Editing a minibinder against the choline transporter

The target was the choline transporter from Enterobacteriaceae.

Target sequence: MKRFMDDVIQPAMTLVQEELNKQGTISHISDAVEDRIRLEVDLGNELNFIYEVRLRGYSSPTFALAAMDNNEQQTEQHRYYRAEVYLKEGGQNYDVMGWNQEQLINDILDQYEKHLHFLHLVR

Starting binder: DREVRRALRRLRREMFPDLRELLAEPDATDEDIDEFVQEFRQEAREIASRSPDAERLQKRVDSSFDLKRRIFLRLHRERRS

Here is the predicted structure of the unmutated complex.
Amino acid sequence: MKRFMDDVIQPAMTLVQEELNKQGTISHISDAVEDRIRLEVDLGNELNFIYEVRLRGYSSPTFALAAMDNNEQQTEQHRYYRAEVYLKEGGQNYDVMGWNQEQLINDILDQYEKHLHFLHLVR
Amino acid sequence: DREVRRALRRLRREMFPDLRELLAEPDATDEDIDEFVQEFRQEAREIASRSPDAERLQKRVDSSFDLKRRIFLRLHRERRS
């Protein structure tokens, strides 16, 4: 079974990283930690751009099913996954699970442009 | 200057749905994608020309659109089997 991190996240970040490097902008991908892939763009004396995706599992509440019948056995928990984007440590995240490569690439580039705009505002 | 930056952001947001449709066409050529990106680049350069920092913004526009062109051409080529 193909995994979202291997089939979408890694290839999308790789395309962006390689083309940035060809333009002369240093960037690298960190993927040593399972379930996390991070693209970091080196902006010299400026704050680096970071785009990190974390795969995280969650469980649905089971209490709604437990209200059915006194004789009912425990119901199984429903598990689901999110692929959460983090642009800075401790910041807010958003879910990109189910996106295709085009959507992810566009989001990486959009967030990169927003970051560069931010750097101009603080100068 | 904020007006110029907002206009550039709006242009980029309008570009992606159309680019996505073009990339989905089985008969689209590399030249089709180049022309599409170039048209948006020229519009972005026109918007940037209204800023007091026009020269700097136009260089950023050129770099940004070259990056988009390279990435989406590679993606397009990988999808053609």

None of these binders was made or assayed, so every structure and outcome is a prediction.

The first candidate carried the binder edits L23H, R60Y and I71Y. Predicted binding fell sharply against the reference, meaning the best design so far, initially the starting binder. I71, on binder helix 3, had rested against target V16, E19, I105 and L109, while binder R60 had formed a salt bridge with target E113. Tyrosine may have crowded I71's largely nonpolar site, but no reliable bound structure emerged to show this.

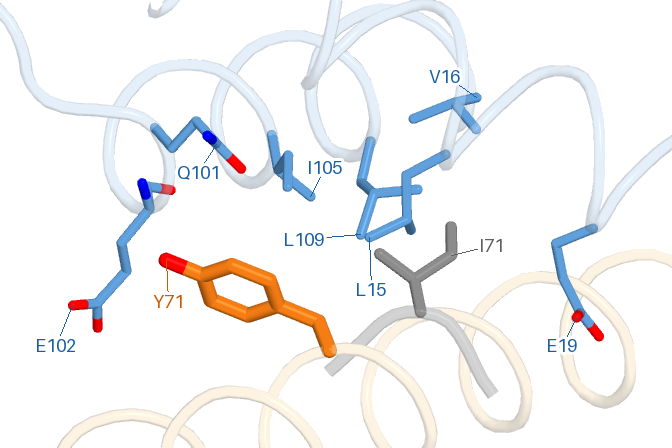
I71Y near target V16, I105 and L109, with the old side chain gray, the new one orange and target residues blue. These views use one predicted model apiece and draw its polar contacts as dashes; a bond that most other predictions lack is treated as absent in the text.

Next came R60Y, R70A and R74K. All told, this candidate was predicted to bind more weakly. Y60 exchanged the bridge to target E113 for packing against target L116 and H120. Neither A70 nor K74 bridged to target E19, although K74 still paired with target E18. The new packing apparently could not repay the lost charge pairs.

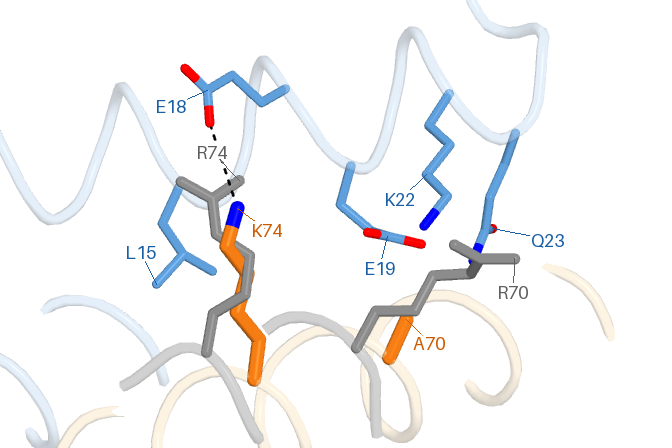
R74K and R70A beside target L15, E18 and E19.

With R12H, F16L and I71W, the modelled binder seemed to bind far less strongly than the reference. It could not be placed with confidence. F16, on binder helix 1, had lain against target E102, Q103 and N106. Shrinking it may have cost packing, while tryptophan may have overfilled the isoleucine's site.

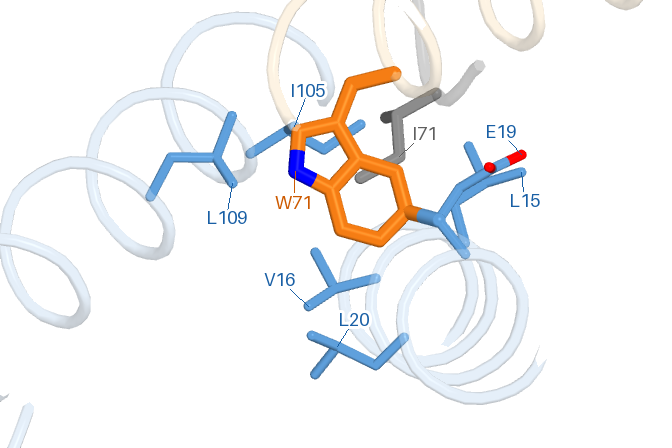
I71W among target V16, L20, I105 and L109.

The single edit L67E was expected to weaken binding greatly. The leucine had nestled among target E19, L20, Q23 and L109, and its replacement left no dependable complex. Burying a charge is costly, and doing so beside the target's acidic E19 probably made matters worse.

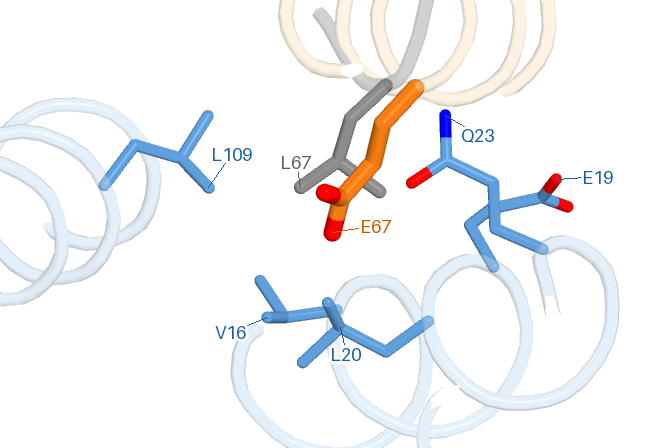
L67E overlaid on the reference pose, with target E19, L20, Q23 and L109.

Combining F16T, R60H and L67R made the predicted hold much looser. No convincing pose was found. Arginine at binder position 67 plausibly suited the target's leucines as poorly as glutamate had, although F16's ring and R60's bridging side chain were removed too.

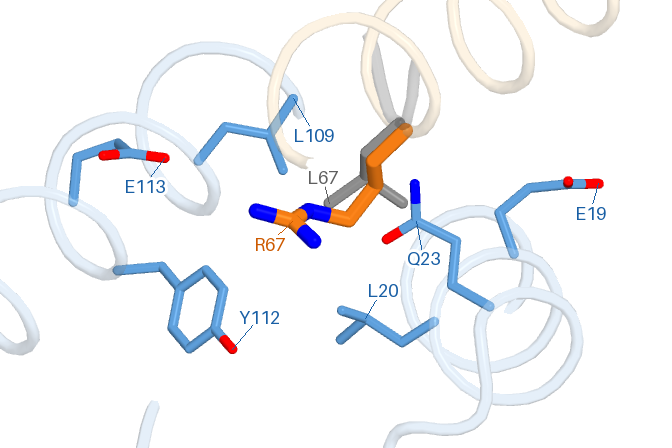
L67R overlaid on the reference pose, with target L20, L109, Y112 and E113.

For R12H, F16L and R20N, the computed verdict was unfavorable. H12 packed against target E113, and N20 hydrogen-bonded to target N106 where R20 had touched target Q103. However, L16 only grazed target N106, and binder R60 and R70 lost their salt bridges. Leucine may have been too small to replace the broad aromatic face.

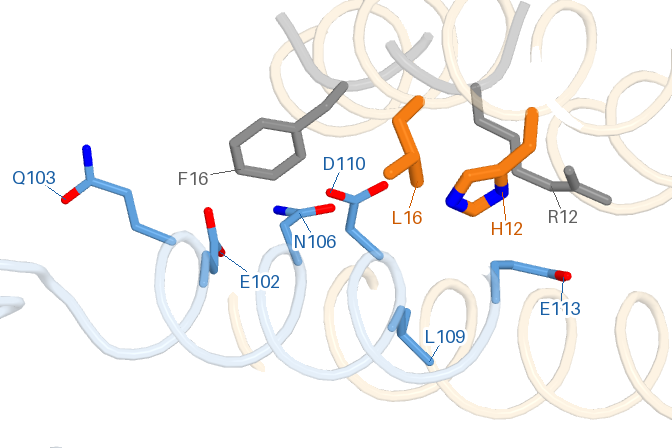
R12H and F16L with target E102, Q103, N106 and E113.

R9I, E78D and R79L brought a large decrease in predicted binding. None of the new side chains kept a steady contact. Binder R9 and E78 had made little or none before, but R79 had packed and paired with target E102. Losing that pair, along with binder R60's bridge to target E113, probably contributed.

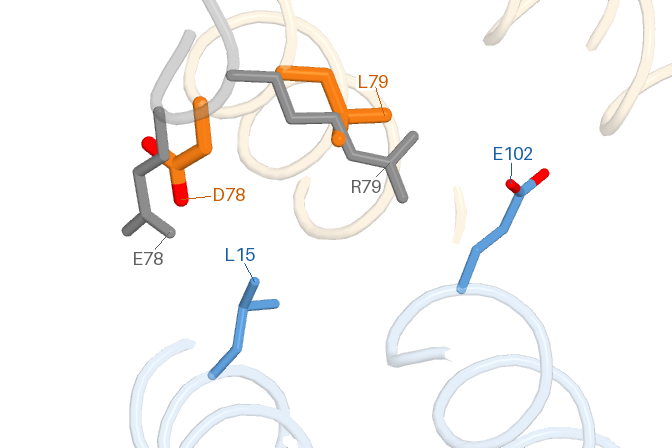
R79L and E78D near target L15 and E102.

Overall, the candidate with R9I, R13K and I71F was predicted to bind much more weakly. Its position on the target was uncertain. K13 kept the positive charge that had sat near target K114. Every aromatic tried at binder position 71 had now accompanied a large loss, suggesting limited room, though none was tried alone.

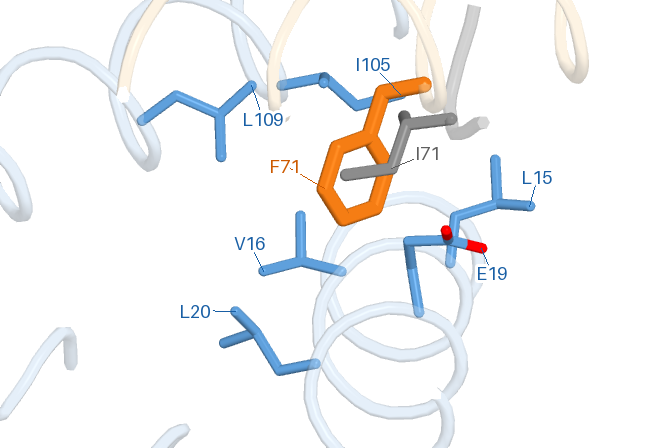
I71F among target V16, L20, I105 and L109.

R79T alone appeared, in the prediction, to bind less strongly than the reference. Near the end of binder helix 3, the short, neutral threonine lost both the packing and the salt bridge with target E102. This isolated edit suggested that the arginine itself mattered.

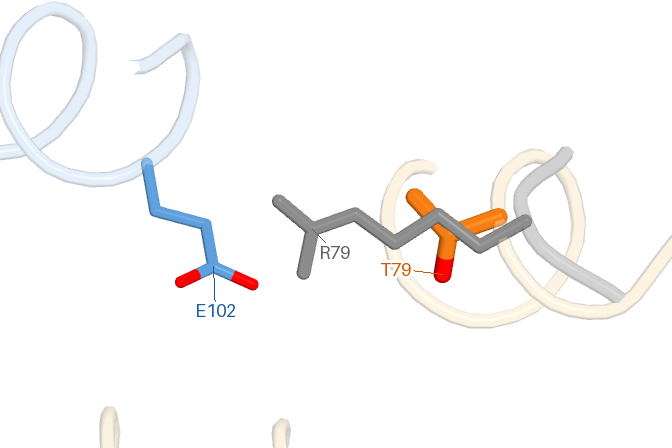
R79T beside target E102.

The expectation for R79Q was weaker binding. Glutamine reached target E102, but offered a hydrogen bond in place of the salt bridge, and binder R60 lost its bridge to target E113. Together with the leucine and threonine results, this implied that position 79 benefited from positive charge as well as reach.

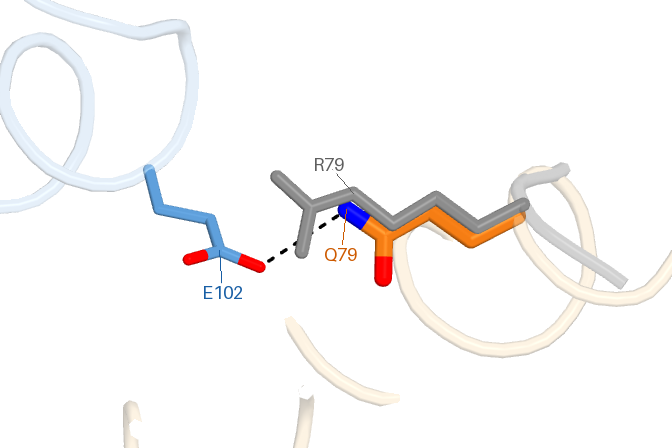
R79Q beside target E102.

R74W left the modelled grip far looser. The arginine had packed against target L15 and E19 and bridged to target E18 and E19, despite the like charge of target K22 nearby. Tryptophan gave no trustworthy pose, perhaps because a bulky neutral ring could not pair with those acids.

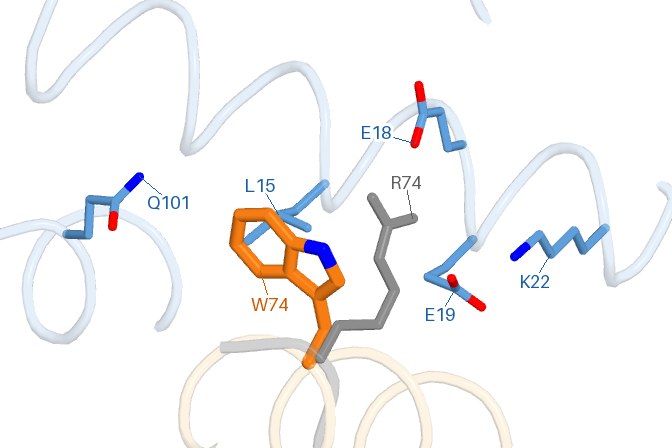
R74W overlaid on the reference pose, with target L15, E18, E19 and K22.

On R12Q, F72E and L75E, the predicted verdict was strongly unfavorable. Binder F72 had covered target E102 and I105, and binder L75 had met target L15, Q101 and E102. The glutamates probably spoiled this packing and repelled the target's E102, though no reliable complex was available to check.

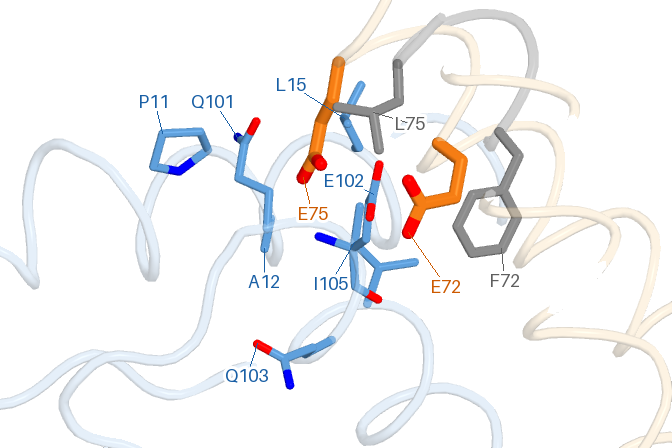
L75E and F72E overlaid on the reference pose, with target L15, E102 and I105.

With R56H, S64R and D66T, computed binding dropped steeply. The original residues had hydrogen-bonded to target H120, E113 and Q23, respectively, and the candidate had no well-defined placement. Hydrogen bonds depend on distance and angle, so even polar replacements may have broken them.

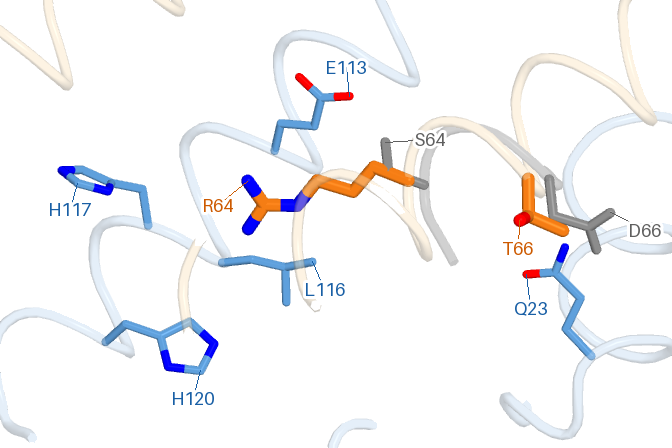
S64R and D66T near target Q23, E113 and H120.

S63R, made on the still unchanged starting binder, was on balance predicted to bind more strongly. The serine had bonded to target Q23 through its own backbone. Arginine kept that bond, packed against the same residue, and added hydrogen bonds to target T25 and the backbones of target Q23 and R123. Its length apparently brought new partners within reach. This candidate became the reference.

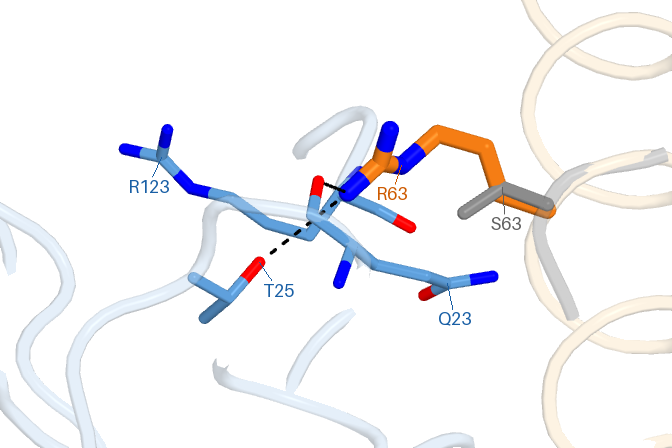
S63R with target Q23, T25 and R123.

The candidate with R12K, R63I and L75N seemed, as modelled, to bind far less strongly than the new reference. In that reference, binder R12 bridged to target D110 and leaned on target E113. Isoleucine could not supply R63's side-chain hydrogen bonds, and asparagine made a packing position polar. Without a credible pose, the cause remained open.

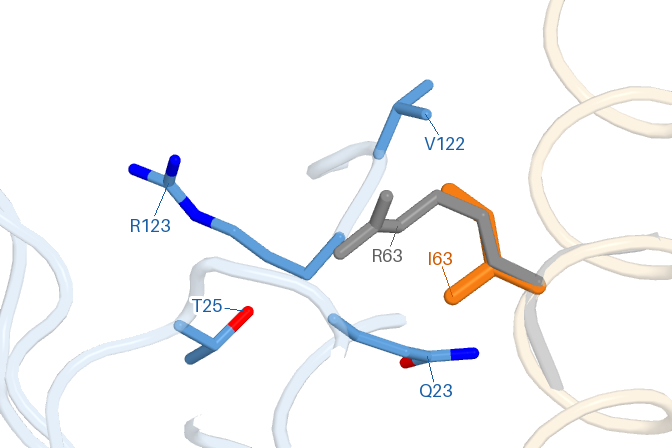
R63I overlaid on the reference pose, with target Q23, T25 and R123.

L23Y, R60E and E78L were expected to weaken binding severely. Binder R60 had paired with target E113 and touched target L116 and H117, whereas E60 made no lasting contact, possibly through charge repulsion. The binder shifted, bringing Y23 against target Q23 and L78 against target Y112 and E113, while binder R5 and F16 lost packing. The new contacts thus came with a displaced interface.

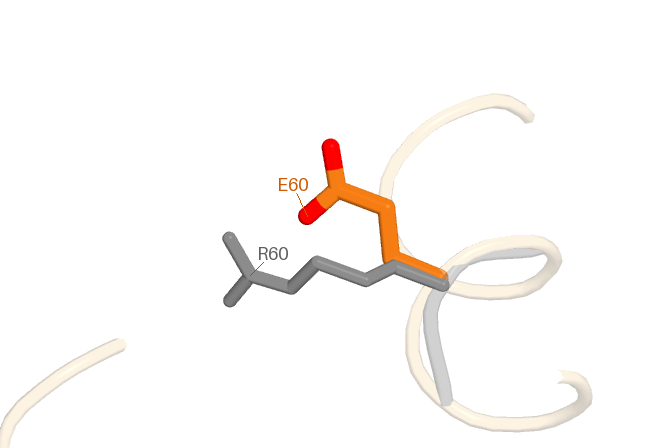
R60E, with the reference binder overlaid on the new pose.

After R20G, K59A and R63K, the predicted hold was looser. G20 gave up packing against target Q103, and A59 lost touch with target V122. K63 retained its backbone bond and packing with target Q23 but lacked arginine's additional hydrogen bonds, suggesting that charge alone was insufficient there.

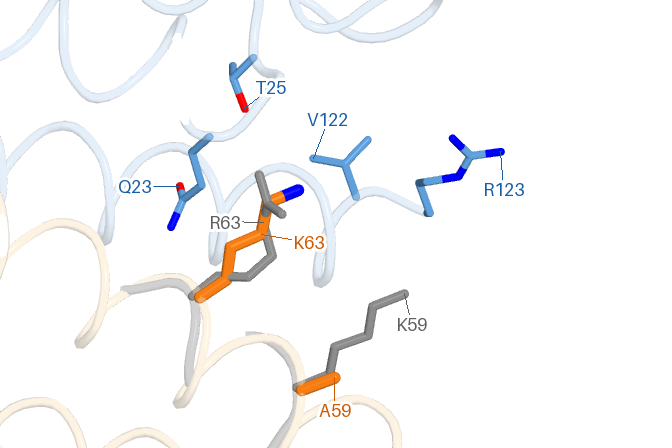
R63K and K59A with target Q23, T25, V122 and R123.

For R5Y, P52S and E78Q, the computed verdict was favorable. Y5 packed against target H117, as arginine had. S52, in a binder loop, made no steady contact, and Q78 only brushed target L15 and Q101, while binder I71 gained packing against target L15. These modest differences did not clearly explain the gain, and all three edits were kept.

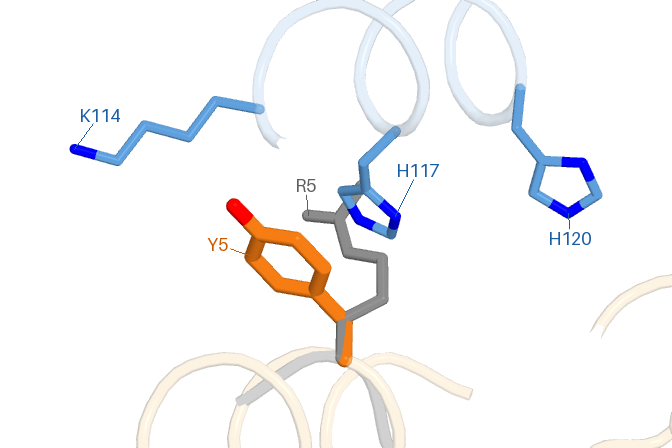
R5Y near target K114, H117 and H120.

That candidate was the best overall, carrying R5Y, P52S, S63R and E78Q.

Final binder: DREVYRALRRLRREMFPDLRELLAEPDATDEDIDEFVQEFRQEAREIASRSSDAERLQKRVDRSFDLKRRIFLRLHRQRRS

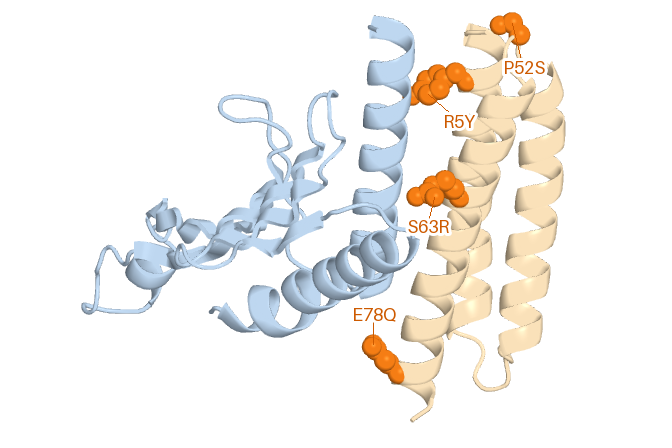
The final complex, with the target pale blue, the binder pale orange and side chains that differ from the start as orange spheres.

The predictions favored a binder whose helix 3 laid nonpolar L67, I71, F72 and L75 across target L15, V16, L20, I105 and L109, supported by F16 from binder helix 1. Around that patch they favored arginines: binder R70 and R74 at the target's E18 and E19 patch, R79 at target E102, and R63 hydrogen-bonding to target Q23 and T25. Binder S64 and D66 supplied further hydrogen bonds.

Single edits argued against glutamate at binder position 67, tryptophan at 74 and neutral replacements at 79. Combined edits suggested, less firmly, avoiding aromatics at 71, arginine at 67, polar or charged residues at 72 and 75, smaller residues at 16 and an acid at 60.